The starting design was an 80-residue helical minibinder, modelled against a PadR family DNA-binding transcriptional regulator from Actinomycetota.

Target sequence: MSETEALETHLQELRRGTVVLACLRMLAEPGYGYGLLEELQARGFDTDANTLYPLLRRLEKQGHLTSEWNTDEARPRKFYRTSAAGLRLAGALTTEFRALANAIDALPKD

Starting binder sequence: PPLSDEEKRAKAKEYYKEVIEKYSLNEVFNNPEIKKKQKAALKELGASALFSALMEMMKEDEYYTAAFALIDALADLADQ

A model of the two together, with the target as the first chain:
Amino acid sequence: MSETEALETHLQELRRGTVVLACLRMLAEPGYGYGLLEELQARGFDTDANTLYPLLRRLEKQGHLTSEWNTDEARPRKFYRTSAAGLRLAGALTTEFRALANAIDALPKD
Amino acid sequence: PPLSDEEKRAKAKEYYKEVIEKYSLNEVFNNPEIKKKQKAALKELGASALFSALMEMMKEDEYYTAAFALIDALADLADQ
């Protein structure tokens, strides 16, 4: 296995679980599902539609996102926005992510 | 004879149930053959029937996520 292949394999696992935080932060401004998917992928998050669309539903059911249909009846889209509770969750997740980064930095180096 | 609005919606719902059962959401966004079939359904049944069917399917828990994603895919396709 090449170094590039090894990186890509393990990078996917490293980034797993960060998509929730990314969604909550990006949806501080309203966005729709596919537009969010494209932007997350462009920013290097390893996610796809099979992961993102169920996540958006779960976050909405939990009250961390709110949603509204646009008024364009010819091309309806559901827009999401992070709720006040969602912003608090994003803040807590950001704190925990930084704590994890610090813990990793404190590990022995060779 | 031309299909009524109700008949168009029923056909659209049947079509999307088949799509949801057979394909992943990644395939809907990325598979050229599926995009081509959806364009044909758009031409045959019209955007109103397709969107109405998907929005009705979103009311059912088992179809919600897939129908939601398909509305996004259809909206992108209709822009072309």

All structures and effects on binding described here are computed predictions, plausible but never measured.

Binder helix 5 ran across target Y53, with its aspartates forming salt bridges to target R57, R75 and R77. Helix 2 met the target around D48, A49 and N50, while helix 4 rested against target W69 and the loop carrying R75 and P76.

## Trial 1: F29I

Binder F29, which lay against target Y34, A49 and Y53, became isoleucine. The predicted outcome was a large loss of binding, and the substitution was dropped. No reliable pose emerged, but a shorter, branched side chain probably could not replace the ring against the target's tyrosines.

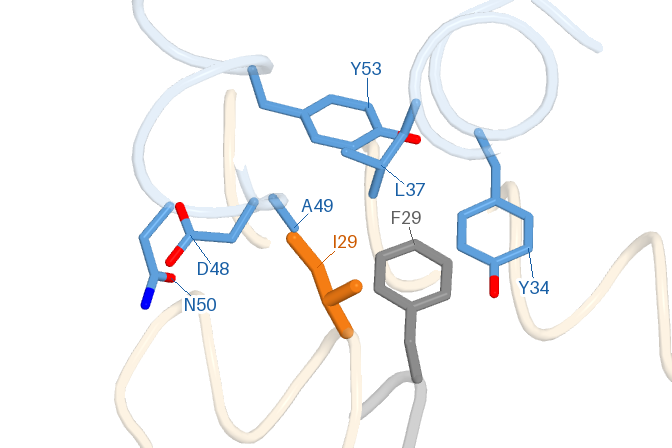
F29I overlaid on the earlier pose, with the old side chain gray, the new one orange and target residues, including Y34, A49 and Y53, blue. The close-ups each come from a single predicted structure, whose polar contacts are dashed; some don't hold up in repeat predictions, and the text doesn't count them.

## Trial 2: L25I and M55R

Binder L25 touched target A49 and hydrogen-bonded through its backbone to N50, while binder M55 lay against target W69 and P76. With L25I and M55R, predicted affinity rose sharply, making this the best design so far.

I25 kept only the contact with target A49, R55 kept only W69, and binder F29 lost touch with target A49. These contacts did not explain the gain, and neither substitution could be credited alone.

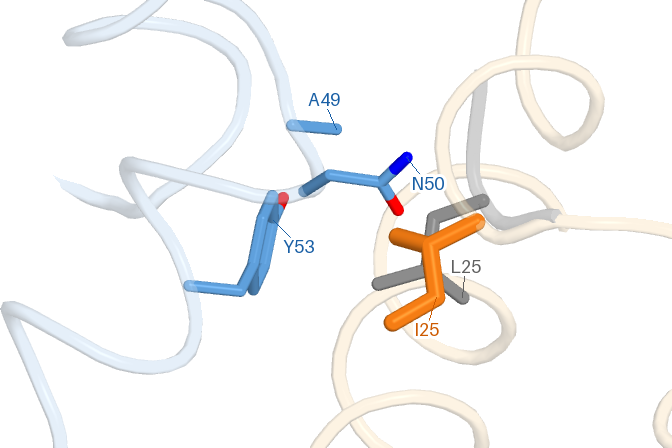
L25I beside target A49, N50 and Y53.

## Trial 3: N26D and R55K

Binder N26 hydrogen-bonded to target D48 and the backbone of A49 and N50, and binder R55 leaned on target W69. In the N26D, R55K variant, modelled binding was about as strong as in the best design so far, which was retained.

D26 still bonded to target N50 and the A49 backbone, while K55 touched target W69 and P76. Aspartate's resemblance in shape to asparagine may have preserved the fit despite the like charge of target D48.

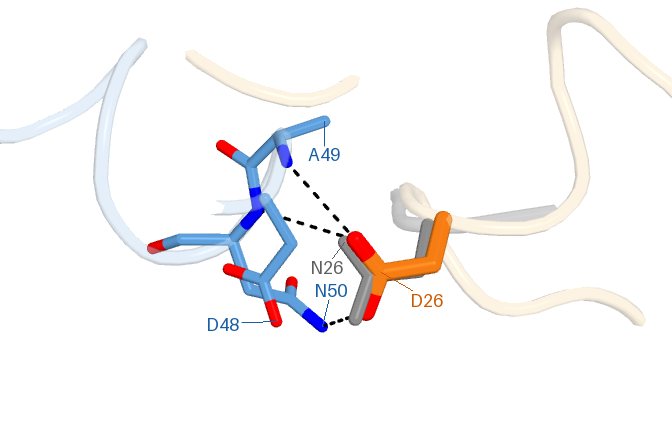
N26D beside target D48, A49 and N50.

## Trial 4: Y16F

Y16F removed a hydroxyl from a helix 1 residue with no lasting target contact. The outcome was no real change in predicted binding, so Y16 stayed. F16 also made no steady contact, which probably explained the indifference.

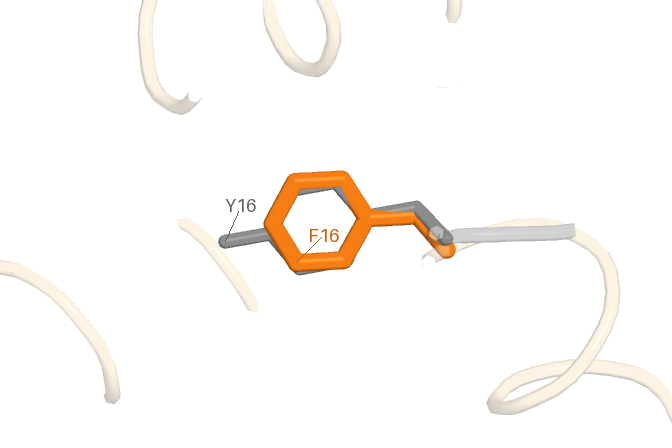
Y16F, with no target residue near enough to draw.

## Trial 5: N26R and F29L

These substitutions replaced binder N26, bonded to target D48, A49 and N50, and binder F29, packed against target Y34 and Y53. Expected affinity fell steeply, and both were discarded.

Neither new side chain held a steady contact, and the pose shifted. Binder F68 reached target G33, but binder I25, F51 and Y64 lost their links to target A49, A74 and K78, respectively. Helix 2 probably helped to position the whole binder.

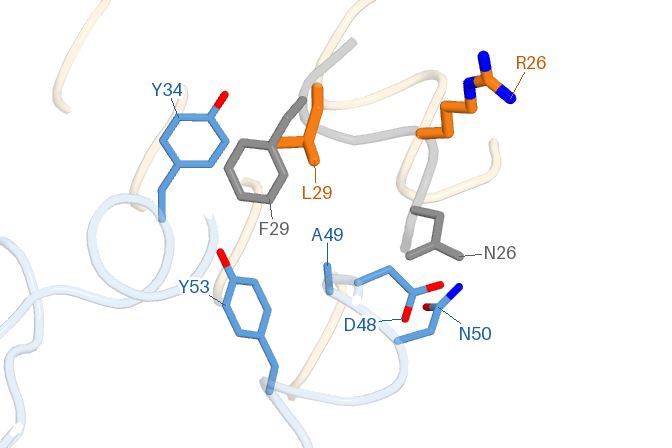
N26R and F29L with target Y34, D48, A49, N50 and Y53.

## Trial 6: N26R and F51K

N26R again replaced the partner of target D48, A49 and N50, while F51K replaced a ring lying on target A74, R75 and P76. Computed binding was far weaker than in the best design so far, and the pair was rejected.

The binder could not be placed with confidence. Arginine may have been too long for its site, and lysine may have suited the arginine-rich target loop poorly.

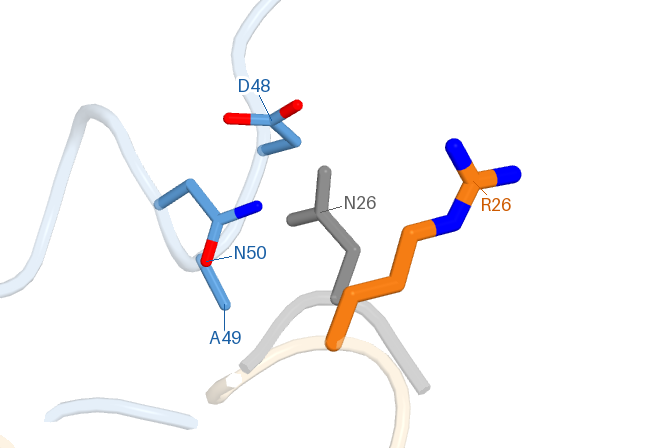
N26R beside target D48, A49 and N50.

## Trial 7: A47M and R55P

In binder helix 4, A47 only grazed target A74, and R55 rested on target W69. The predicted outcome of A47M with R55P was a large loss of binding, so neither was kept. There was no dependable pose to inspect. Proline, which lacks a backbone amide hydrogen, may have disrupted the helix, although the bulkier methionine could also have contributed.

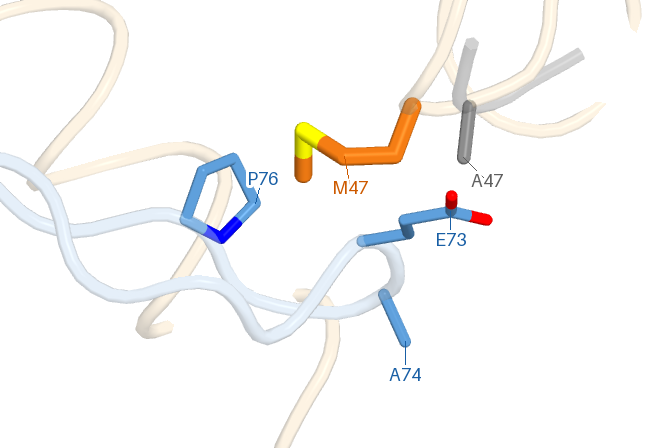
A47M near target E73, A74 and P76.

## Trial 8: D72S

Binder D72 nestled against target Y34 and Y53, hydrogen-bonding to the Y34 backbone and to Y53. With D72S, predicted affinity dropped greatly, and aspartate was retained. The variant had no trustworthy pose. Serine was probably too short to bridge these partners, and it lacked a charged carboxylate to accept their hydrogen bonds.

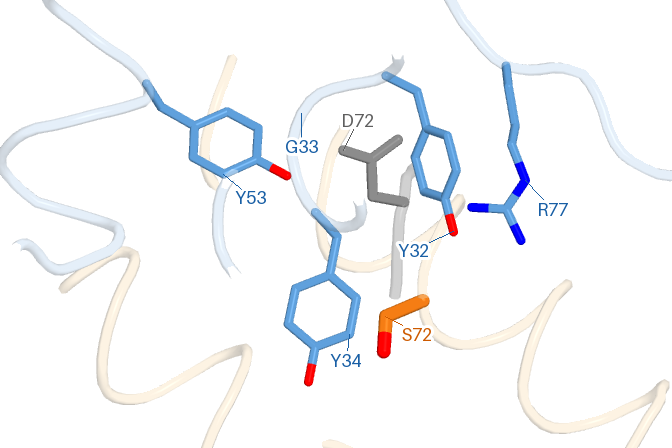
D72S overlaid on the earlier pose, near target G33, Y34, Y53 and R77.

## Trial 9: F68T

Binder F68, in contact with target Y53, K78 and Y80, became threonine. Modelled binding was stronger than in the best design so far, and F68T was carried forward with L25I and M55R.

T68 touched only target Y53. Elsewhere, binder I25 gained contact with that tyrosine, and the backbones of binder I25 and N26 bonded to target N50. Removing the bulky ring may have let helix 2 settle more closely.

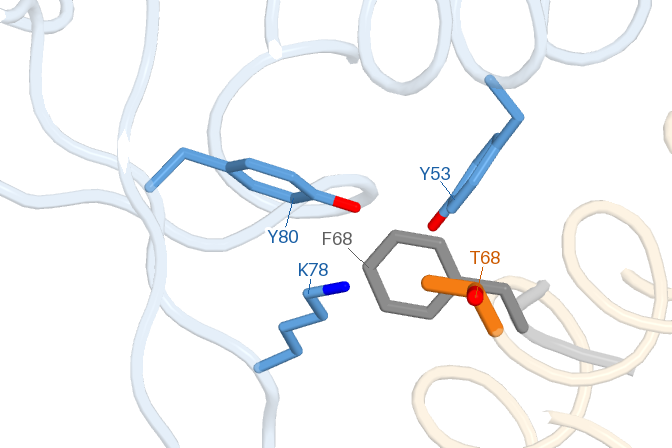
F68T beside target Y53, K78 and Y80.

## Trial 10: A47P

A47P altered a binder residue that now had no stable target contact. The computed outcome was essentially unchanged binding, and alanine stayed. P47 did not engage the target either, and was perhaps tolerated because it lay early in helix 4, where proline costs less.

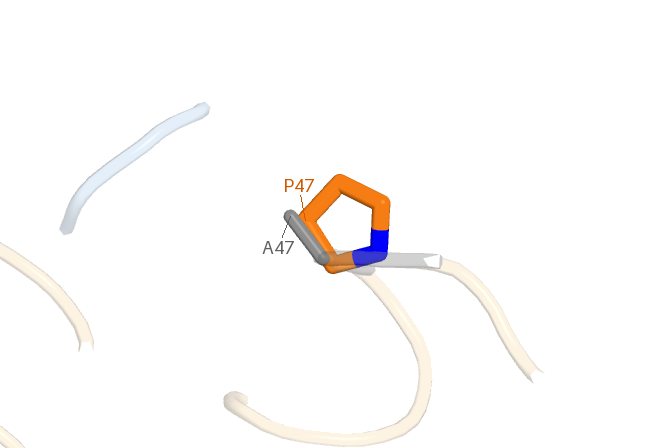
A47P, with no target residue within drawing distance.

## Trial 11: E21K

E21K reversed a charge in binder helix 1, at a position without steady target contact. Predicted affinity stayed about level, and the substitution was not adopted. K21 found no partner, suggesting that charge mattered little here.

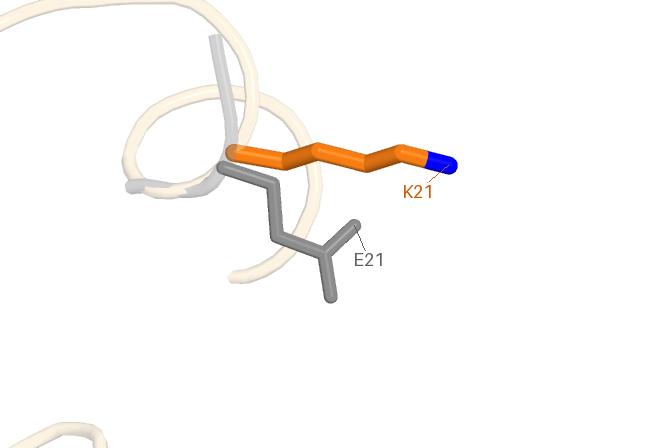
E21K, with no target residue close enough to show.

## Trial 12: Y16F and A78V

Binder Y16 lay outside the interface, whereas binder A78 touched target R75. In the Y16F, A78V variant, expected binding roughly matched the best design so far, which remained in place. F16 stayed clear, V78 still touched target R75, and binder Y64 gained packing against target K78. Position 78 apparently had room for valine without profiting from it.

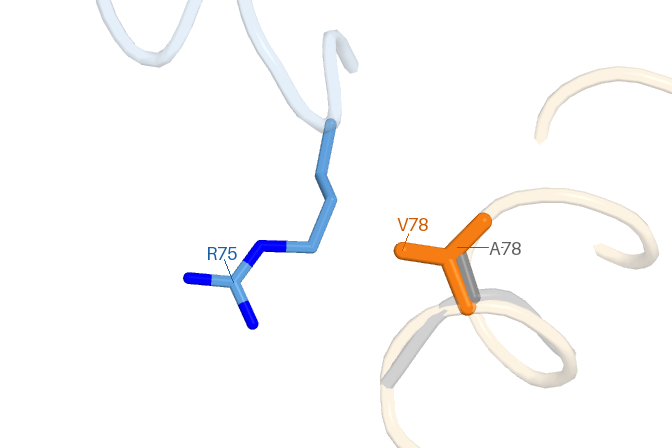
A78V beside target R75.

## Trial 13: N26E and F51E

Glutamate replaced both binder N26, bonded to target D48, A49 and N50, and binder F51, which covered target A74, R75 and P76. The predicted outcome was a severe loss of binding, and the pair was dropped.

No convincing pose remained. Since a variant with D26 had been tolerated, glutamate's length was a likelier problem there than charge alone. Losing the F51 ring could equally have been responsible.

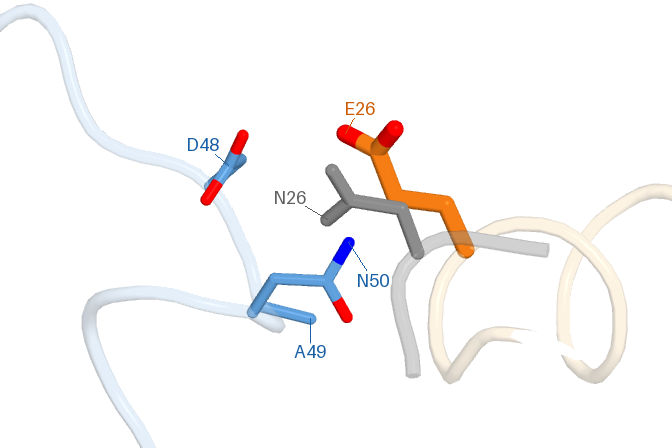
N26E beside target D48, A49 and N50.

## Trial 14: I34V and A73R

Neither binder I34, in helix 3, nor A73, in helix 5, consistently touched the target. With I34V and A73R, computed affinity decreased sharply, and neither was kept. The pose was uncertain, and contacts offered no explanation. One or both substitutions may have disturbed the binder's own packing.

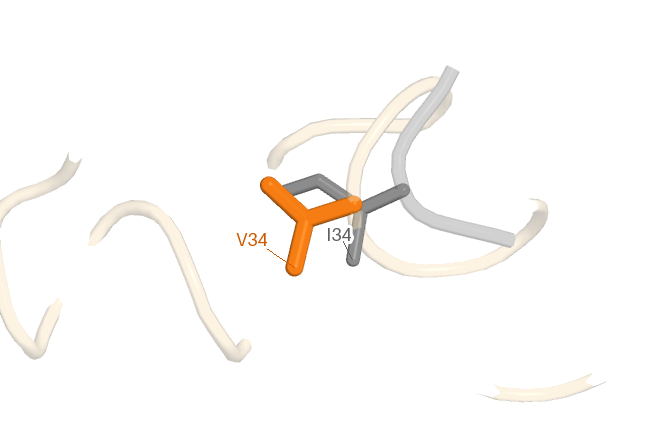
I34V overlaid on the earlier pose, with no target residue near enough to draw.

## Trial 15: E21K and A78V

This trial combined E21K, outside the interface, with A78V, where alanine touched target R75. Modelled binding was about as strong as in the best design so far, which was again retained. K21 made no lasting contact and V78 kept the one to target R75, consistent with both positions being permissive.

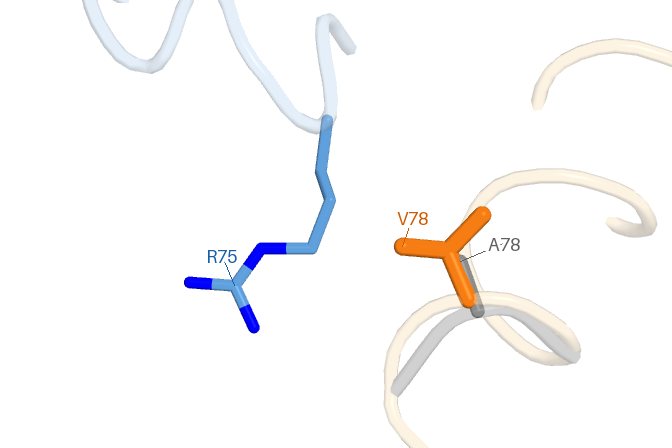
A78V next to target R75.

## Trial 16: N26T and A75L

Binder N26 bonded to target D48, A49 and N50, and binder A75 sat against target R77. The predicted outcome of N26T with A75L was a large loss of binding, and both were discarded. No reliable placement was found. Threonine may have missed asparagine's hydrogen bonds, or leucine may have crowded target R77.

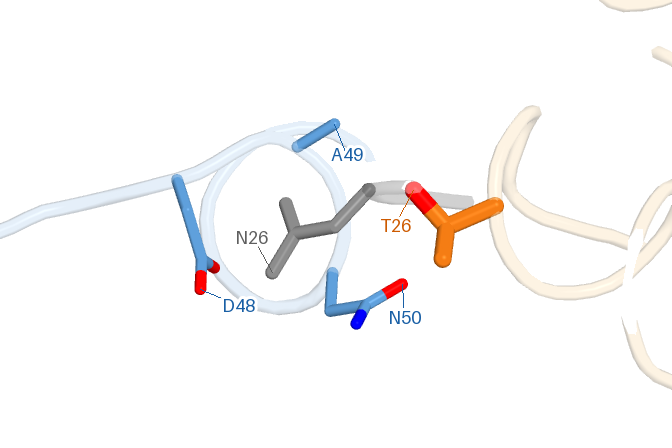
N26T beside target D48, A49 and N50.

## Trial 17: A69E and I71V

Binder A69 touched target Y53, and binder I71 touched target W69. With A69E and I71V, expected affinity fell markedly, and the pair was rejected. The new contacts could not be established. Glutamate may have forced bulk and charge against the tyrosine, while valine may have loosened the packing on the tryptophan.

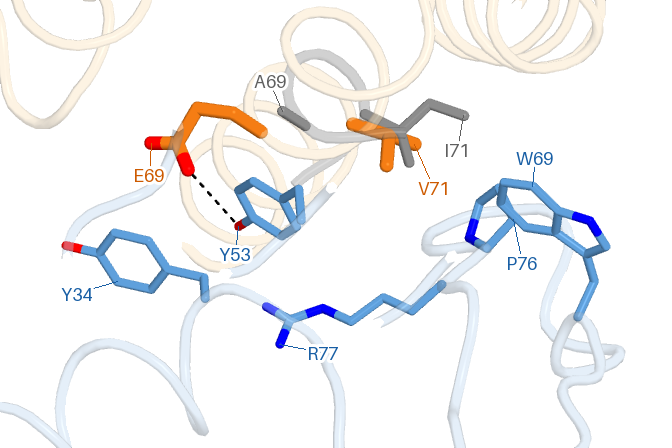
A69E and I71V with target Y34, Y53, W69, P76 and R77.

## Trial 18: A69S

A69S added a hydroxyl to the binder alanine lying against target Y53. Predicted binding was about as strong as in the best design so far, and alanine stayed. S69 preserved the contact, suggesting that a small side chain fitted here even when polar.

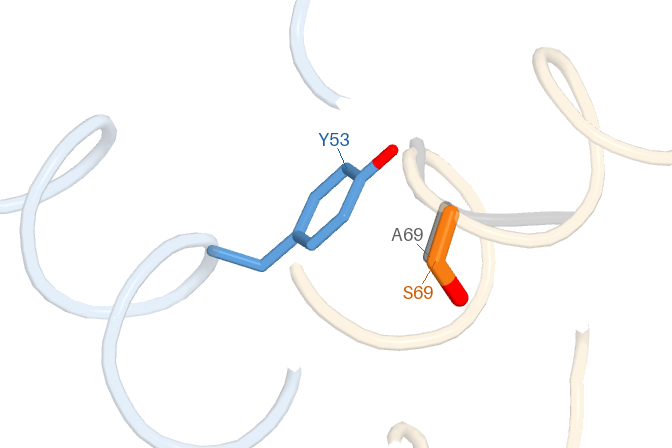
A69S beside target Y53.

## The resulting design

The best design overall carried L25I, M55R and F68T, and was predicted to bind far better than the start.

Final binder sequence: PPLSDEEKRAKAKEYYKEVIEKYSINEVFNNPEIKKKQKAALKELGASALFSALREMMKEDEYYTAATALIDALADLADQ

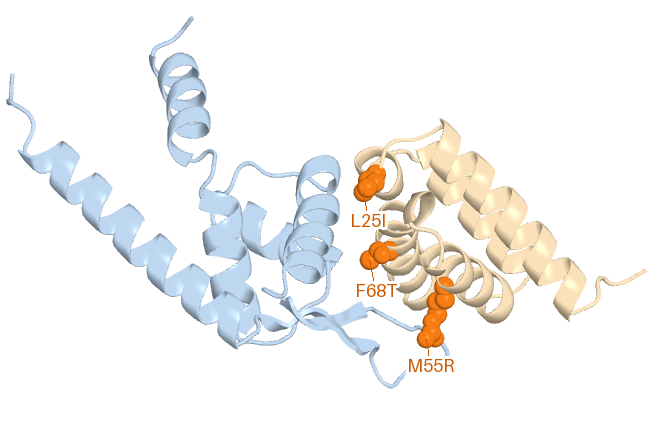
The final complex, with the target pale blue, the binder pale orange and the side chains changed by L25I, M55R and F68T as orange spheres.

The predictions favor a binder that surrounds target Y53 with aromatic F29, hydrogen-bonding D72 and small residues at positions 65, 68 and 69. Threonine suits position 68 better than phenylalanine. Toward target D48, A49 and N50, they favor asparagine, or possibly aspartate, at binder position 26. I25 and R55 are supported as a pair, with lysine a plausible alternative at 55.

In the model, binder R55, M58 and I71 cover target W69, and binder F51 lies on the neighboring loop. Binder D61, D76 and D79 pair with target arginines, although those aspartates were never varied.

The clearest substitutions to avoid are F29I and D72S. Evidence from paired changes also cautions against arginine, glutamate or threonine at binder position 26, leucine at 29, charge at 51, proline at 55 and bulk at 69 or 75. Positions 16, 21 and 78 appear tolerant, but I34V with A73R shows that even changes outside the interface can be costly to predicted binding.